# Side-chain swaps in a nanobody against an MPN domain-containing protein

The target is an MPN domain-containing protein from an Actinomycetota bacterium.

Target sequence: MSQCMLTVATHSIEEMKQHALNGYPYESCGLLVGVRETGVVARFVPCTNVANSARVYTIDAKEHFRAEMAAEDDGYEVIGVMHSHTHSEAYPSPTDVAQAPDPGWHYVIVTLKREVPEVRSFLINSEAPEPAQIEEESISELI

Starting nanobody, numbered sequentially along the chain: QVQLQESGGGLVQPGGSLRLSCAASGTDVSRNLMGWYRQAPGKERELVASITRFGFPIYAESVEGRFTISRDNVKNTLYLQMNSLKPEDTAMYYCRDFTTRSWGQGTQVTVSS

Predicted starting complex, target first:
Amino acid sequence: MSQCMLTVATHSIEEMKQHALNGYPYESCGLLVGVRETGVVARFVPCTNVANSARVYTIDAKEHFRAEMAAEDDGYEVIGVMHSHTHSEAYPSPTDVAQAPDPGWHYVIVTLKREVPEVRSFLINSEAPEPAQIEEESISELI
Amino acid sequence: QVQLQESGGGLVQPGGSLRLSCAASGTDVSRNLMGWYRQAPGKERELVASITRFGFPIYAESVEGRFTISRDNVKNTLYLQMNSLKPEDTAMYYCRDFTTRSWGQGTQVTVSS
């Protein structure tokens, strides 16, 4: 059985962790830009969470649009989304599943529940039967 | 093959309303970055409104508060509700699927007394 995998540089992981810390106590969010077919992240784009909430996120629509256009200009695409959980585990909530727009995207969650931020990545298909909606994938970190 | 077909344009008086539709096939309006552009004679095509993959809209400043972008996932259709129309809104309006890089053929909107 093949495992799903997200490939991402160490500096991008650290950017996501720092972005999460900078937004505490609110959820932070951002976009992953890279190659859809391989799951290789070229960059993390930190975004503004306009929900101003510790429990939900809403990416600023203008920032999202600009990231999509910039990715296309560079020969990449938006392949995923990052958000933080301030007090719960790094695992998709029912809200995260309901709002997941693309089953081919990578859904990265950074939890701040403990002193050291923890990062996990998931595939989400909101249209699948409930037991099959969430699949955790490995993160391959490039140094 | 992706196809985008606009409709709903026409002649309307200033202050009037129109609703544009963009029926899509071969693509998924509910998942894609979608938008409306317009082009007036002698001008460059400009973005009017877009809706993110999460369903959140953005608008050009010139139309904010007057236009509303939306989508119907069952009908696979993108909409632009245009209220309080001005002569400056006169243009050919185009549907754009940014994800597939597809354009519609356009629908003419003319605002004139």

All structures and changes in binding described here come from computer predictions, with nothing measured at the bench.

1. What happens when the binder's phenylalanine 54, in CDR2, is changed to valine? The candidate is predicted to bind far more weakly than the starting design, which remains the template. Phe54 rests against the target's His64, Pro101 and Trp105, whereas with valine no reliable binding arrangement emerges. The short side chain probably cannot cover the surface that the ring does.

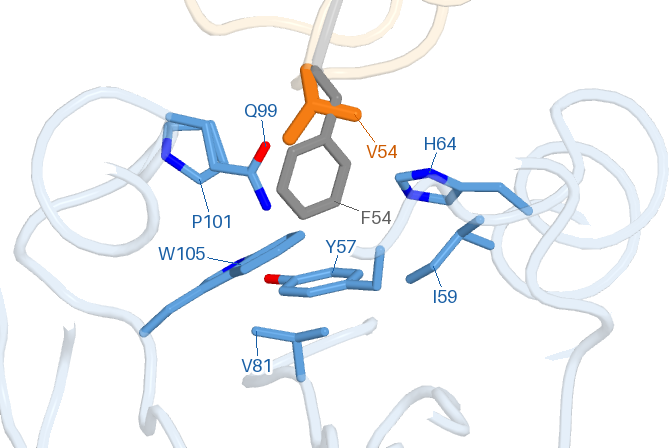
Phenylalanine 54 (gray) to valine (orange), overlaid on the template's pose, with target residues including His64, Pro101 and Trp105 in blue. In every panel, a dashed line is a polar contact in that particular model; the description keeps to bonds found in a majority of the models.

2. Does swapping serine 50 to threonine, also in CDR2, make a difference? Predicted binding stays about the same, and the template keeps serine. Both side chains lie against the target's Phe65, and the added methyl group finds no new partner.

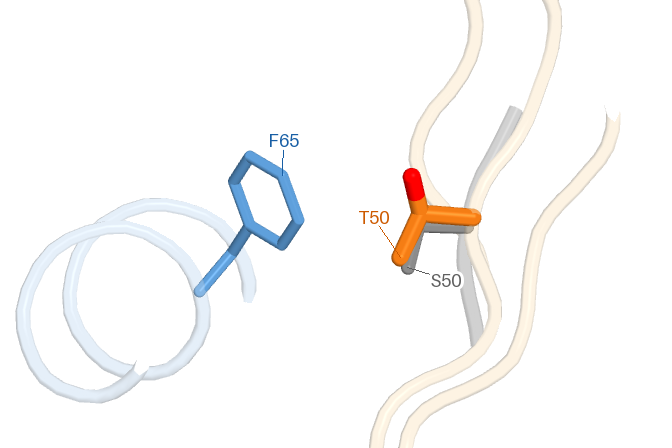
Serine 50 to threonine, beside the target's Phe65.

3. How does the binder fare with leucine 33 changed to lysine in CDR1? It is predicted to bind much more weakly, so leucine stays. Leu33 touches Phe65 and Glu68 on a target helix. Lysine might seem a natural partner for that glutamate, but the candidate cannot be placed on the target with confidence. A likely reason is the cost of burying a charge beside Phe65.

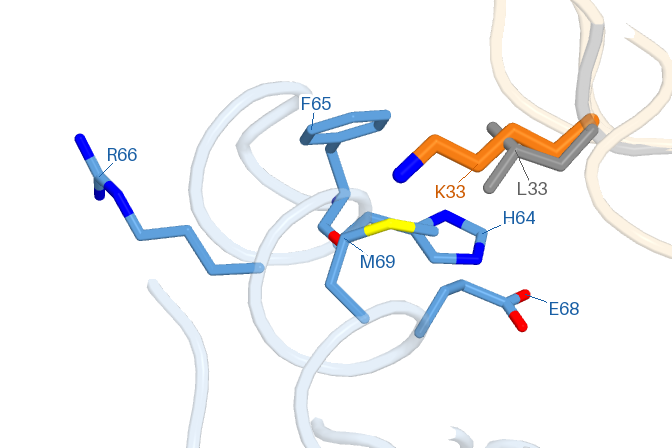
Leucine 33 to lysine, overlaid on the template's pose near the target's Phe65, Glu68 and Met69.

4. What comes of changing isoleucine 58 to alanine in CDR2? Weaker binding is predicted, and the swap is dropped. Isoleucine spans the target's Ala61, Lys62 and Phe65. Alanine still meets Ala61 and Lys62 but falls short of Phe65, which suggests that reaching this ring matters.

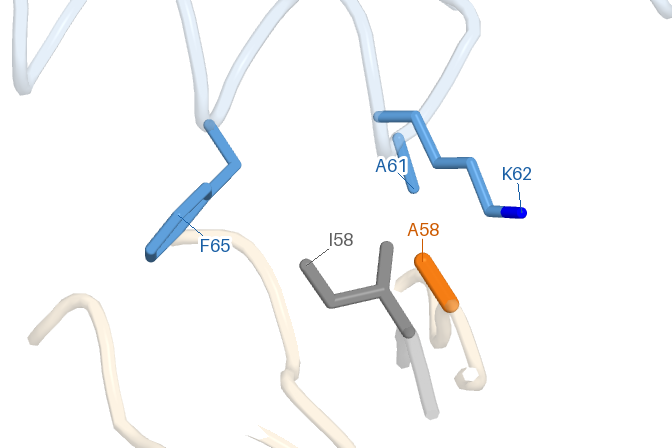
Isoleucine 58 to alanine, with the target's Ala61, Lys62 and Phe65.

5. What if arginine 31 in CDR1 is swapped to serine? This candidate is predicted to bind more weakly, leaving the template unchanged. Arg31 leans on the target's Pro103 and forms a salt bridge with its Glu127. Serine gives up both and only grazes Pro101, so it may be too short to engage these target loops.

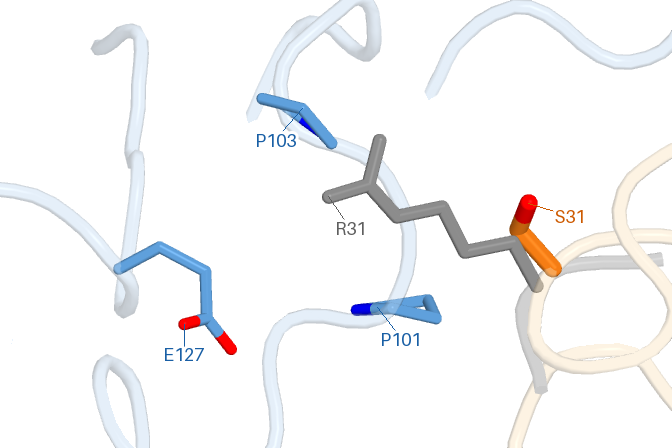
Arginine 31 to serine, with the target's Pro101, Pro103 and Glu127.

6. How does phenylalanine 54 to threonine compare with the template? The prediction is for far weaker binding, and Phe54 is retained. Without the ring against the target's His64, Pro101 and Trp105, the modelled complex is uncertain. Threonine is shaped like valine but more polar, so their shared outcome points to the missing ring.

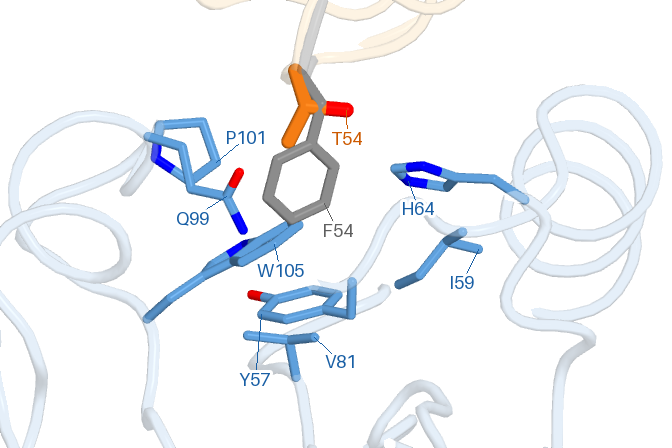
Phenylalanine 54 to threonine, overlaid on the template's pose among the target's His64, Pro101 and Trp105.

7. What is the effect of serine 30 to glycine in CDR1? The candidate is predicted to bind more tightly and becomes the template. Neither residue keeps up any contact with the target, so contacts do not explain the gain. Glycine allows backbone angles that other residues disfavor and might help the loop settle, but that is conjecture.

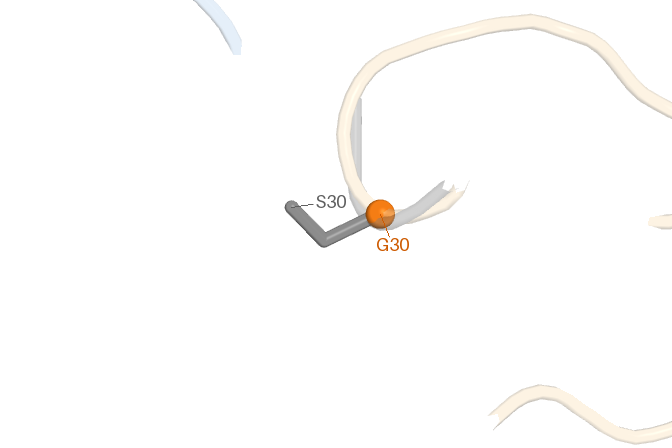
Serine 30 to glycine, with no target residue near enough to be drawn.

8. With Gly30 in place, what does phenylalanine 56 to leucine do in CDR2? Tighter binding is predicted, and Leu56 joins the template. Phenylalanine lies against Thr58 in a target loop, while leucine meets Ala61 on the helix. The smaller, branched side chain may fit more snugly against that alanine's methyl group.

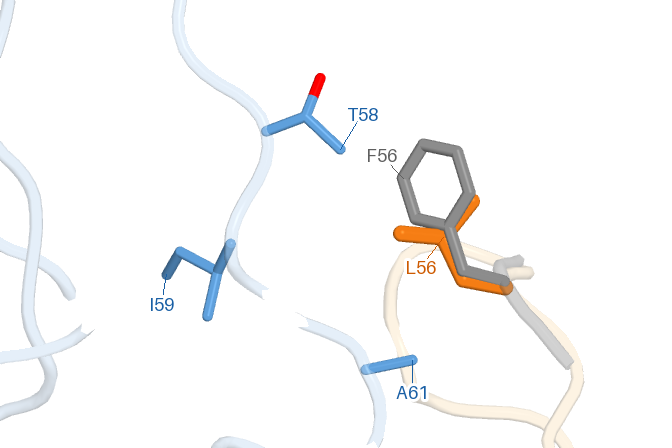
Phenylalanine 56 to leucine, with the target's Thr58, Ile59 and Ala61.

9. And if leucine 56 is then swapped to methionine? The binder is predicted to bind more weakly, so the template keeps leucine. Methionine leaves the target's Ala61 for Thr58, the partner phenylalanine has at this position. The binder's Phe54 gains contacts with the target's Ile59 and Val81, but these apparently do not compensate. The pattern at position 56 suggests that Ala61 is the more useful partner.

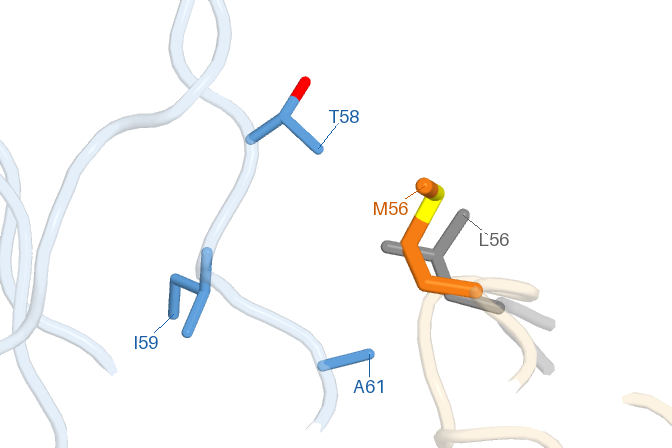
Leucine 56 to methionine, with the target's Thr58, Ile59 and Ala61.

10. Where does arginine 31 to tyrosine leave the design? Its predicted binding is weaker, and the swap is set aside. In the current template Arg31 touches the target's Pro103 without the salt bridge to Glu127, and tyrosine touches Pro103 too. The contacts alone therefore leave the loss unexplained.

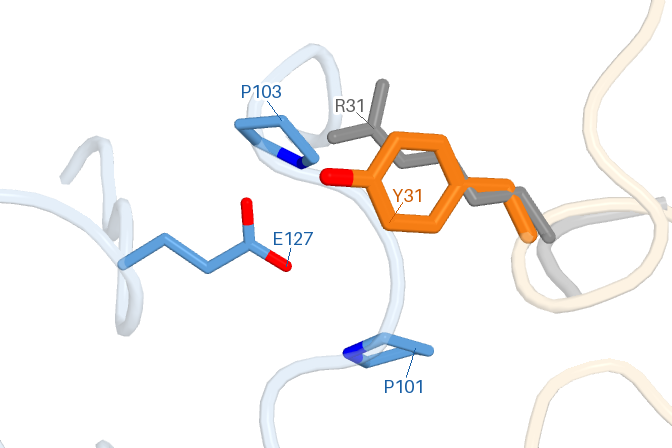
Arginine 31 to tyrosine, with the target's Pro101, Pro103 and Glu127.

11. What follows from changing phenylalanine 54 to arginine? The candidate is predicted to bind far more weakly and is not kept. The binder adopts a different pose, in which Arg54 forms a salt bridge with the target's Asp102 but also presses against the like-charged Arg36. Its position no longer touches His64, Pro101 or Trp105 of the target, and the new ion pair seems a poor replacement for that aromatic packing.

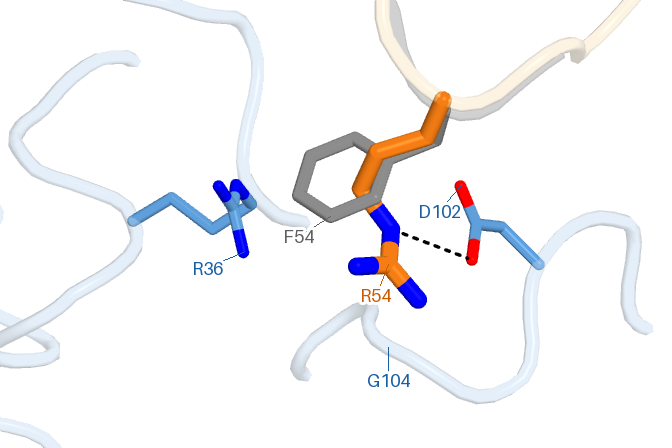
Phenylalanine 54 to arginine, with the template overlaid on the candidate's pose near the target's Arg36, Asp102 and Gly104.

12. How does arginine 31 to phenylalanine turn out? Binding is predicted to weaken, so arginine remains. The ring keeps the contact with the target's Pro103 and adds Pro101, showing that an extra contact need not mean a better prediction. Together with the tyrosine result, this suggests that a rigid aromatic side chain suits the position poorly.

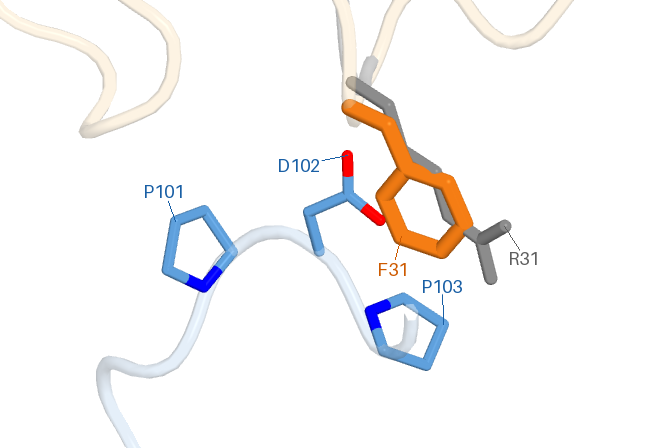
Arginine 31 to phenylalanine, with the target's Pro101, Asp102 and Pro103.

13. What about threonine 52 to isoleucine, in CDR2? A large drop in binding is predicted, and the template holds on to threonine. Thr52 sits against Ala61 and His64 on the target helix, while the isoleucine candidate yields no trustworthy pose. The larger side chain may crowd the helix, or the lost hydroxyl may help shape the binder's loop.

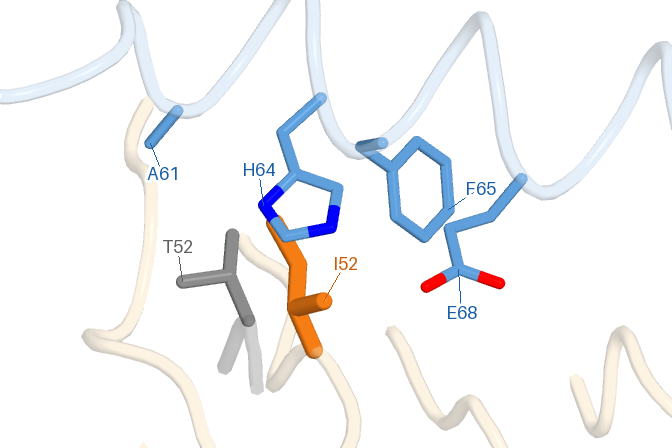
Threonine 52 to isoleucine, with the target's Ala61, His64, Phe65 and Glu68.

14. What does serine 50 to valine bring? This candidate is predicted to bind more tightly, and Val50 enters the template. Like serine, valine touches the target's Phe65, while elsewhere the binder's Thr52 loses its contact with the target's His64. Threonine has nearly valine's shape yet makes no clear difference on the starting template, so the gain plausibly comes from offering the ring a wholly nonpolar side chain.

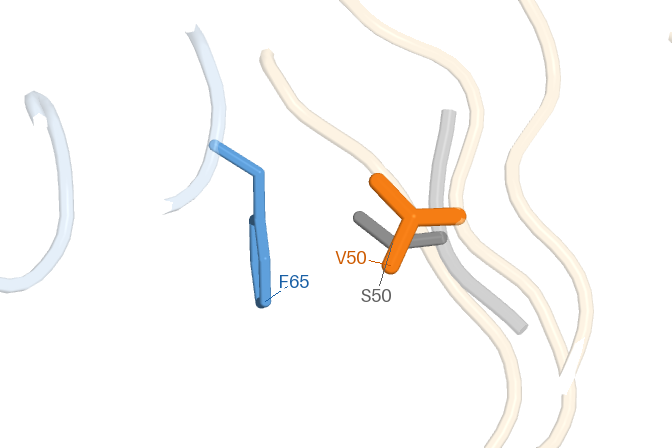
Serine 50 to valine, beside the target's Phe65.

15. How does the design respond to arginine 31 to isoleucine? It is predicted to bind about as tightly as the template, which keeps arginine. In this template Arg31 touches the target's Pro103 and again pairs with Glu127, whereas isoleucine rests against Asp102. The salt bridge thus appears dispensable when a suitable side chain finds other packing.

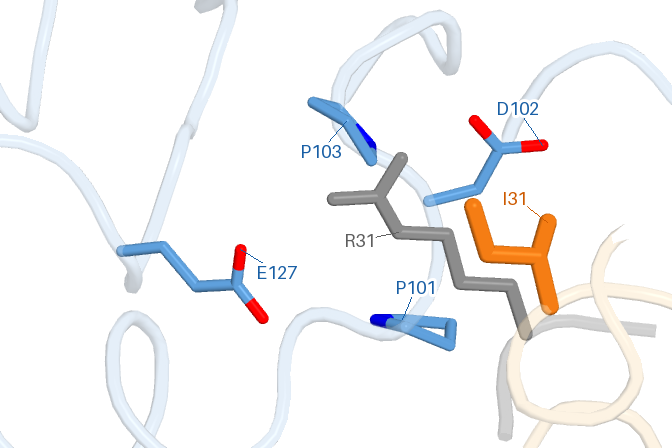
Arginine 31 to isoleucine, with the target's Pro101, Asp102, Pro103 and Glu127.

The best design overall carries serine 30 to glycine, serine 50 to valine and phenylalanine 56 to leucine. It is predicted to bind far more tightly than the starting nanobody, and its interface is modelled with confidence.

Final sequence: QVQLQESGGGLVQPGGSLRLSCAASGTDVGRNLMGWYRQAPGKERELVAVITRFGLPIYAESVEGRFTISRDNVKNTLYLQMNSLKPEDTAMYYCRDFTTRSWGQGTQVTVSS

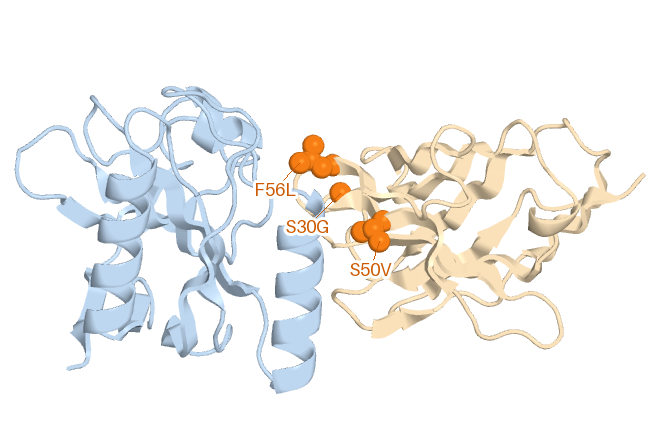
The whole final complex, with the target pale blue, the binder pale orange and the side chains that differ from the start as orange spheres.

Against this target, the predictions favor a binder that surrounds the helix residue Phe65 with nonpolar side chains. The binder's Leu33, Leu47, Val50, Ile58 and Phe98 do this, and both lysine at 33 and alanine at 58 are disfavored. The predictions also strongly favor keeping the binder's Phe54 against the target's His64, Pro101 and Trp105, where the small or charged replacements tried all fare badly. Near the target's Ala61, they prefer threonine to the bulkier isoleucine at binder position 52, and leucine to phenylalanine or methionine at 56.

In CDR1, glycine is favored at 30, and arginine or isoleucine does better at 31 than serine or the aromatic residues tried. The binder's Arg53 forms modelled salt bridges with the target's Glu68 and Asp102, as does its Arg101 with Glu72. Like Leu47 and Phe98, these arginines are never swapped, so their value is inferred from contacts alone.